# Shaping a minibinder for the transpeptidase YkuD

The target was the L,D-peptidoglycan transpeptidase YkuD from Amorphus, a member of the ErfK/YbiS/YcfS/YnhG family. Its binding site spanned strands and loops where hydrophobic side chains lay among several arginines.

Target sequence, possibly a single domain of the protein: MRRRPGTTTQGLLSVDGRTLPCALGSGGLAVRKREGDGATPIGRFWLKAALFRADRVAPPAGDLPIRATRADDGWSDDPGSALYNLFVRLPQTLSHERLMRTDHLYDVVVITDHNRTPRVRRHGSAVFLHCSREGLTPTAGCVALPRETWRRLGAHLVRNRPIDIDAVARPVRRRRARPFFRRTRSAI

Starting minibinder, 85 residues: MTIEDLLEAAKKLKGYSVKYFEIGRLVEIEKKVGEDVIPYYAWINKNGNIKAVRVKFGKDGKDTQESMKLNKFSSIESFIKWIEQ

Here is the predicted structure of the unmutated complex.
């Protein structure tokens, strides 16, 4: 996956010969992500498992382990916790995310291996693939895709595979062979 | 085989509780072991096979390297045997 040209908070995810626009963290891409920096980490990450709101959507097809999201599903994001960046059962007193959200952002969640083998305090937590807001507005560091993309292509996203997150999106060099009569027209 | 066949079979399990998600077409089966709960999630894929996971909850992080594993069964009988082992 690469940064979308012209933005710092949108990406282009390449999956099975498709290019899918996605939302990135408000902090853009980072080589050395830190907890709370709002950045999406650069690197290679494995997709490990999926959760879905079984009360809202059908299970996405694919080959990852998948289960229904439960009301007591949490994820620790507290660097001071022995459970930092792990799944936790609610209730919890230390900082965490509740995975059963009232909005639709976590109707489908794919868990990655980012900062989990080993876990390093303050290097970031809860880097998931999930559903985007309208307009691909920035995340807190996750990679978000439109709910329509999950509906159409969930089987391609819920796969036991790595994703590569790179710092630079460079368009394939097009021949701007605007031979003196072929181009054109248009500005852009 | 259908999700209704699976649900009917799951309801016959002794010592388990069963919940059905109509929209998700997913069966949740839970076993209480003392104060712990071992949930299983099962559904029918488009080929008519049962897909299922057993969930292991790690309260203390000891399971950080363990992931859920997707299991596949071609019969209700084999699925029930797996649940009951």
């Amino acid at each position: 996956m690469r940064r979308r040209p012209g933005t710092t908070t949108q990406g282009l995810l390449s999956v099975d010969g498709r290019t899918l626009p996605c939302a990135l963290g408000s902090g853009g891409l980072a080589v050395r992500k830190r907890e709370g920096d709002g950045a999406t980490p650069i690197g290679r990450f494995w997709l490990k498992a999926a959760l879905f709101r079984a009360d809202r959507v059908a299970p996405p097809a694919g080959d990852l382990p998948i289960r229904a999201t439960r009301a007591d599903d949490g994820w620790s994001d507290d660097p001071g916790s022995a459970l930092y960046n792990l799944f936790v059962r609610l209730p919890q007193t230390l900082s965490h995310e509740r995975l059963m959200r009232t909005d639709h952002l976590y109707d489908v969640v794919v868990i990655t291996d980012h900062n989990r083998t080993p876990r390093v305090r303050r290097h970031g937590s809860a880097v998931f693939l999930h559903c985007s807001r309208e307009g691909l507005t920035p995340t807190a560091g996750c990679v978000a895709l439109p709910r329509e993309t999950w509906r159409r292509l969930g089987a391609h996203l819920v796969r036991n595979r790595p994703i590569d997150i790179d710092a630079v999106a460079r368009p394939v060099r097009r021949r701007r062979a605007r031979p003196f009569f072929r181009r054109t027209r248009s500005a852009i | 085989m259908t999700i209704e066949d699976l649900l009917e079979a799951a309801k016959k399990l002794k010592g388990y509780s069963v919940k059905y998600f109509e929209i998700g077409r997913l069966v949740e089966i839970e076993k209480k072991v003392g104060e712990d709960v071992i949930p299983y999630y099962a559904w029918i894929n488009k080929n008519g096979n049962i897909k299922a996971v057993r969930v292991k909850f790690g309260k203390d992080g000891k399971d950080t390297q363990e992931s859920m594993k997707l299991n596949k069964f071609s019969s209700i009988e084999s699925f029930i045997k797996w649940i009951e082992q």

All structures and outcomes here were computed rather than measured, so every effect on binding should be read as a prediction. Each mutant was made from, and compared with, the current lead, meaning the best design up to that point.

## The loop at target Ala54 and the binder's strands

For G24V/F57E, predicted binding was greatly reduced. In the starting design, binder Gly24 formed a backbone-to-backbone hydrogen bond with target Ala54, while binder Phe57, on strand 4, lay against target Phe87 and Arg89. The mutant could not be placed reliably, and either a crowded loop or the loss of the aromatic ring may have been responsible.

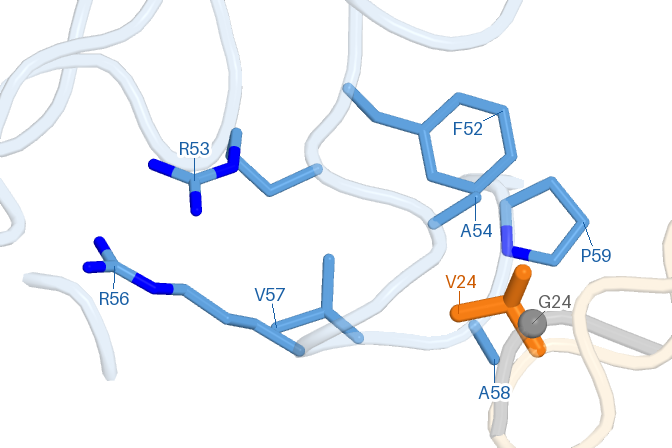
G24V overlaid on the earlier pose near target Phe52, Ala54 and Val57, with the old residue gray, the new one orange and the target blue. In every panel, a dashed line is a polar contact in that particular model; the text goes by what most predictions agree on, which may be fewer bonds.

Y41R/K59G was computed to be strongly unfavorable. Binder Tyr41, on strand 3, had rested on target Arg67, Ala68 and Arg70 and hydrogen-bonded to Arg70, whereas binder Lys59 had no lasting contact. No dependable complex emerged. Repulsion between the new arginine and those of the target was a plausible cause, although the glycine might also have loosened its loop.

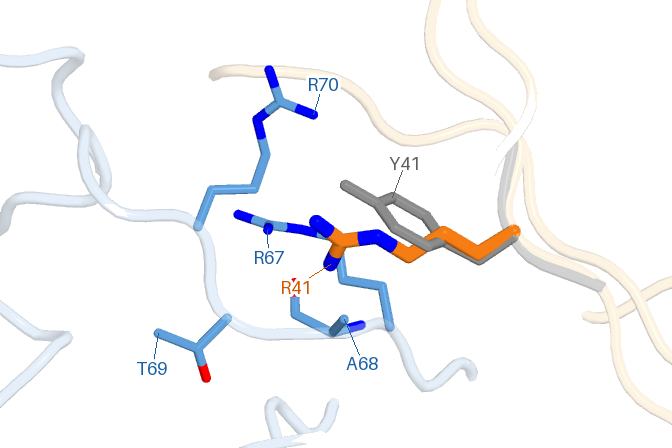
Y41R superimposed on the earlier pose beside target Arg67, Ala68 and Arg70.

F21I alone sharply reduced predicted binding. Binder Phe21, on strand 1, had packed against target Ala54, and with isoleucine the binding mode became uncertain. Both side chains are hydrophobic, so the position probably depended on the reach or flat shape of the ring.

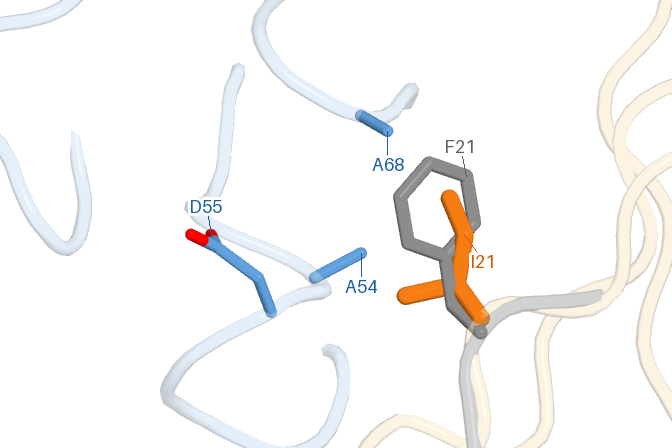
F21I overlaid on the earlier pose with target Ala54, Asp55 and Ala68.

With Y41W/G61A, predicted binding improved, and this mutant became the current lead. Binder Trp41 kept the packing against target Arg67, Ala68 and Arg70 but lacked tyrosine's hydrogen bond. Binder position 61, in helix 2, had no stable contact before or after. A broader ring may have suited the arginine side chains, and alanine may have steadied the helix, but neither mutation was tested alone.

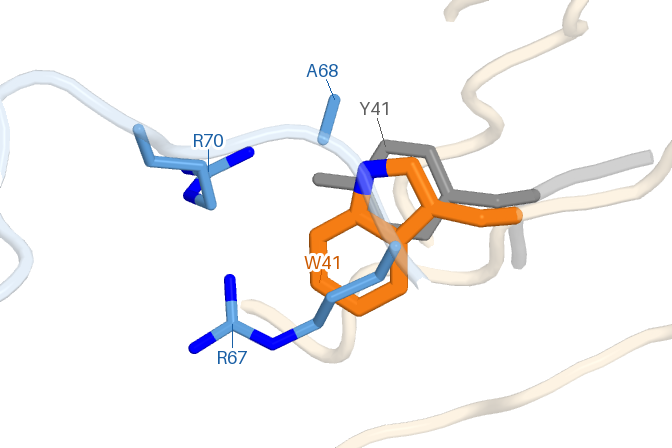
Y41W beside target Arg67, Ala68 and Arg70.

## The patch around target Phe87 and Arg89

T64I was computed to be unfavorable. Binder Thr64, in helix 2, had only grazed target Phe87, whereas isoleucine packed against it. The contacts did not explain the loss, a reminder that added hydrophobic contact need not improve a design.

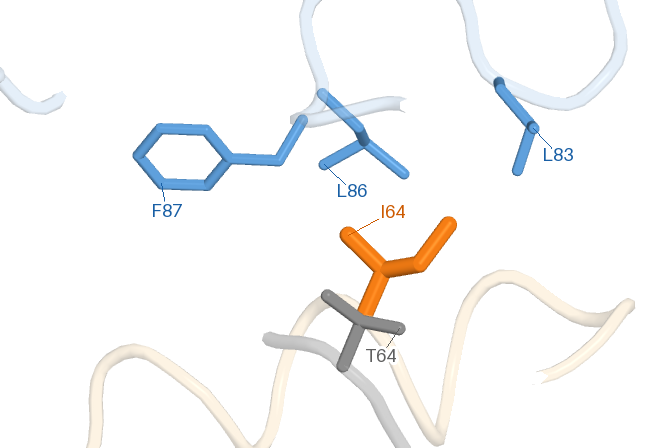
T64I with target Leu83, Leu86 and Phe87.

Predicted binding fell steeply with F57D. In the current lead, binder Phe57 lay against target Arg89, but the mutant had no trustworthy placement. Aspartate might seem a natural partner for arginine, yet its short, charged side chain probably could not replace the packing surface of a ring.

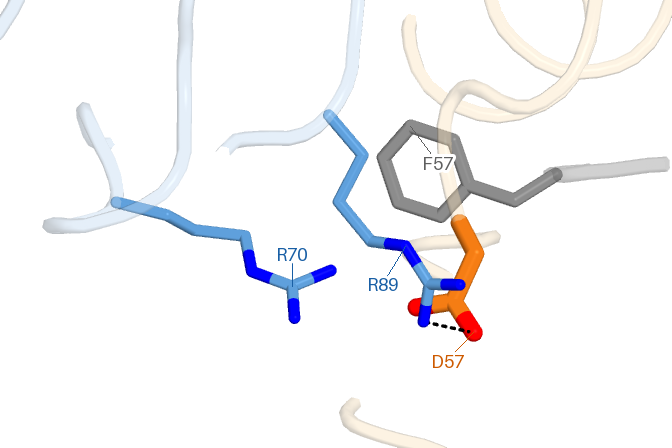
F57D with target Arg70 and Arg89.

## The binder's loops and neighboring strands

G24V, this time alone, was computed to be highly unfavorable. Binder Gly24 had still made its backbone hydrogen bond to target Ala54, and valine left the complex poorly defined. Glycine allows close approach and backbone angles that are difficult for other residues, and this loop may have needed either property.

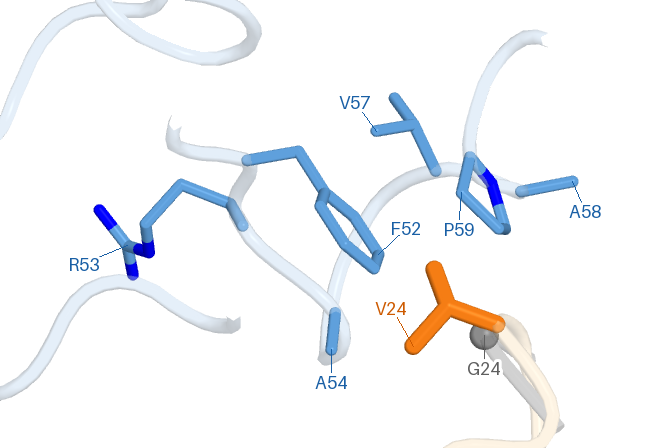
G24V laid onto the earlier pose near target Phe52, Arg53, Ala54 and Val57.

I23L/L70W greatly reduced predicted binding. Both binder positions lay in loops, with Ile23 against target Asp55, Arg56 and Val57, and Leu70 against target Asp63. Altered branching at one site or extra bulk at the other could have spoiled the fit, but there was no reliable pose to distinguish them.

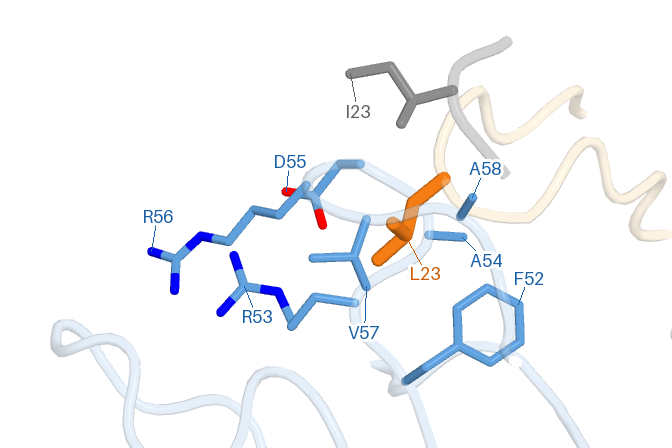
I23L overlaid on the earlier pose beside target Asp55, Arg56 and Val57.

The pair L26F/E28W was computed to be very unfavorable. On binder strand 2, Leu26 had contacted target Phe52, and binder Glu28 had formed a salt bridge with target Arg70. The mutant's placement was uncertain. Tryptophan could not supply the negative charge, and two larger rings on one strand may also have crowded the interface.

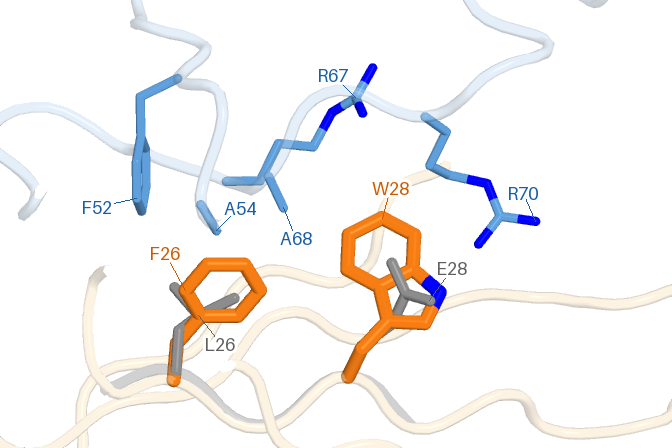
L26F and E28W superimposed on the earlier pose with target Phe52, Ala68 and Arg70.

For F57Y/L70E, predicted binding was much reduced. Binder Phe57 had packed against target Arg89, and binder Leu70 against target Asp63, but the mutant found no convincing arrangement. Glutamate near that aspartate may have been repelled, while tyrosine's hydroxyl could have carried its own cost.

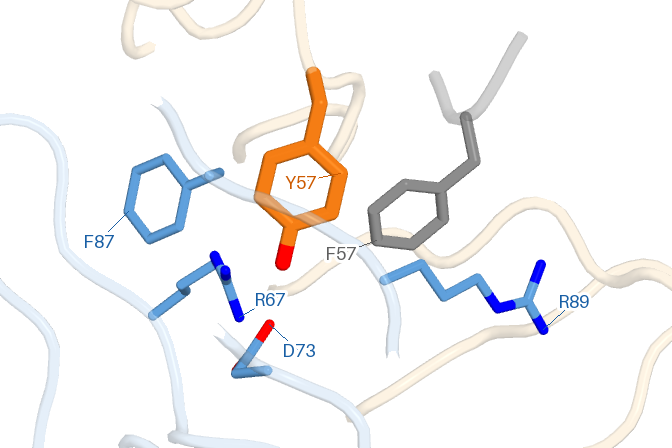
F57Y laid onto the earlier pose near target Arg67, Phe87 and Arg89.

## Around target Arg70

P39I was computed to be favorable and joined Y41W/G61A in the current lead. Binder Pro39, on strand 3, had merely brushed target Arg70, whereas isoleucine packed against it. The gain may have come from this fuller contact, or from replacing proline with a β-branched residue better suited to a strand.

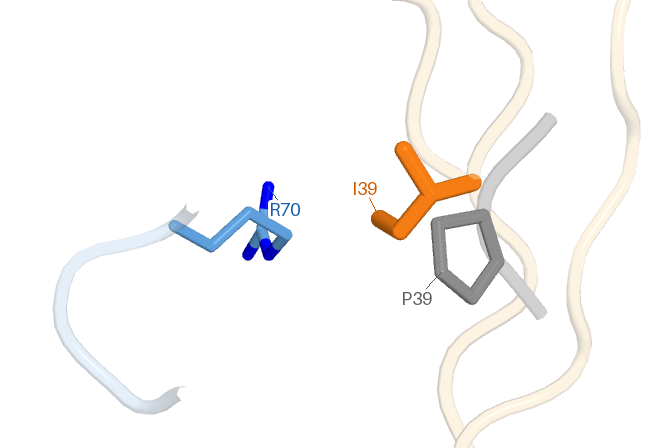
P39I next to target Arg70.

E28L/E35D caused a large drop in predicted binding. Binder Glu28 had paired with target Arg70, and the binder's loop residue Glu35 had a backbone hydrogen bond with target Arg89. No clear binding mode remained. Aspartate preserved its position's charge while leucine did not, making the lost salt bridge a reasonable suspect, though its effect was not isolated.

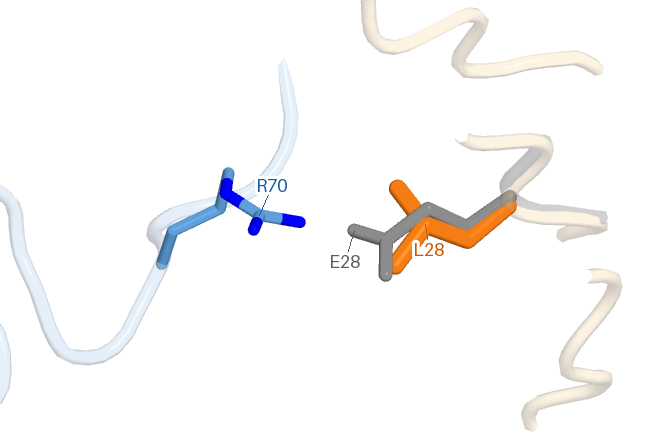
E28L overlaid on the earlier pose beside target Arg70.

## The binder's first strands and their connecting loop

I23W/A61K was computed to be strongly unfavorable. Binder Ile23 had rested on target Arg56 and Val57, while binder Ala61 lightly touched target Leu83, Phe87, Val88 and Arg89. The mutant could not be positioned with confidence. Tryptophan may have been too large for the loop, or lysine may have brought positive charge too near target Arg89.

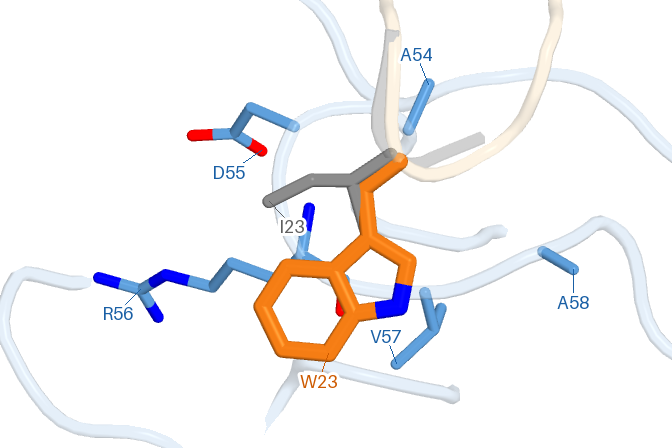
I23W superimposed on the earlier pose with target Asp55, Arg56 and Val57.

K19E/R25Q improved predicted binding, and both mutations were carried into the current lead. These binder positions, on strands 1 and 2, had no persistent target contact before or after, so direct contacts offered no explanation. Together the mutations made the binder's net charge more negative, which may have suited an arginine-rich target at longer range.

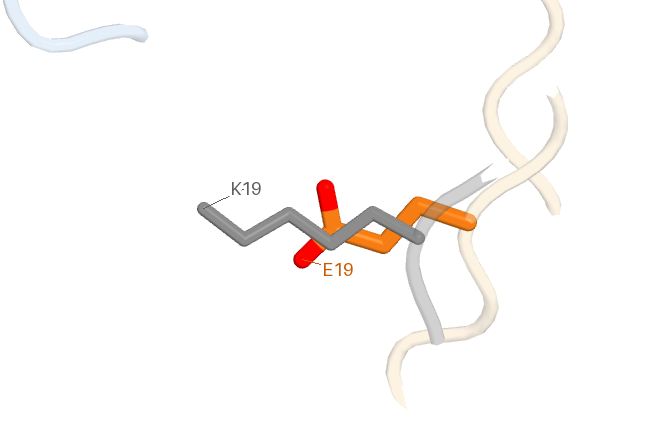
K19E, with no target residue near enough to be drawn.

With G24L/F57Y, predicted binding was severely reduced. Binder Gly24 had supplied the backbone hydrogen bond to target Ala54, and binder Phe57 the packing against target Arg89. The mutant had no well-defined pose. Leucine may have disturbed the loop as valine seemed to, but tyrosine was never tried alone and could have contributed.

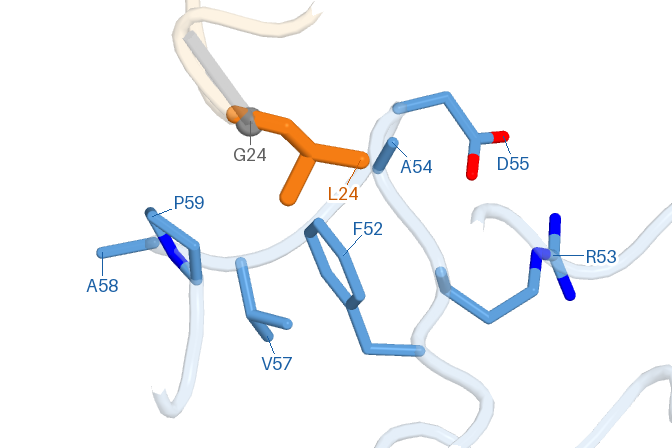
G24L laid onto the earlier pose near target Phe52, Ala54 and Asp55.

## The binder's strand 4 and helix 2

V53N/Q65H was computed to be highly unfavorable. Binder Val53 had lain against target Pro65, and binder Gln65 against target Leu86 and Phe87. The mutant gave no dependable complex. Polar asparagine was probably a poor partner for the proline ring, although histidine might also have fitted less well than flexible glutamine.

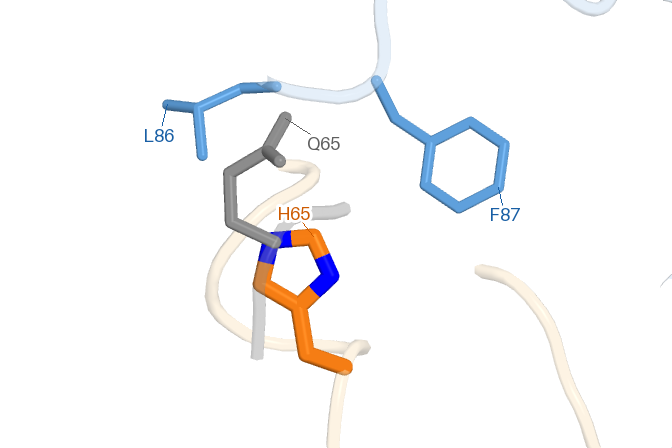
Q65H overlaid on the earlier pose beside target Leu86 and Phe87.

## The whole interface

The best design overall carried K19E/R25Q/P39I/Y41W/G61A, and its predicted binding was greatly improved over the start, with a confidently modeled interface.

Final sequence: MTIEDLLEAAKKLKGYSVEYFEIGQLVEIEKKVGEDVIIYWAWINKNGNIKAVRVKFGKDAKDTQESMKLNKFSSIESFIKWIEQ

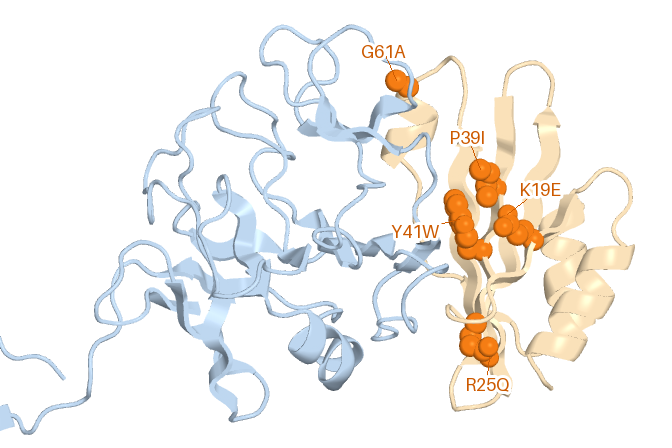
The final complex, with the target pale blue, the binder pale orange and side chains that differ from the start shown as orange spheres.

The predictions favored a binder that met target Arg70 with both charge and packing. Binder Glu28 and Glu30 supplied salt bridges, Ile39 a branched hydrophobic side chain, and Trp41 a broad ring that also covered target Arg67 and Ala68. At target Ala54, they favored the binder's aromatic Phe21 and a glycine at position 24, and at target Arg89, the binder's Phe57.

Hydrophobic binder residues completed the modeled interface: Ile23 on the target loop from Asp55 to Val57, Leu26 on target Phe52, and Trp43, Val53, Met68 and Leu70 around target Pro65 and Ile66. Binder Gln65 covered target Leu86 and Phe87. These positions were changed only in paired mutations or not at all, so their individual needs remained less certain.

The predictions argued against valine in place of the binder's loop glycine, isoleucine at its positions 21 or 64, and an acid in place of its Phe57. More tentatively, they disfavored removing binder Glu28 or adding positive charge near the target's arginines, and favored shedding positive charge at positions outside the contact surface.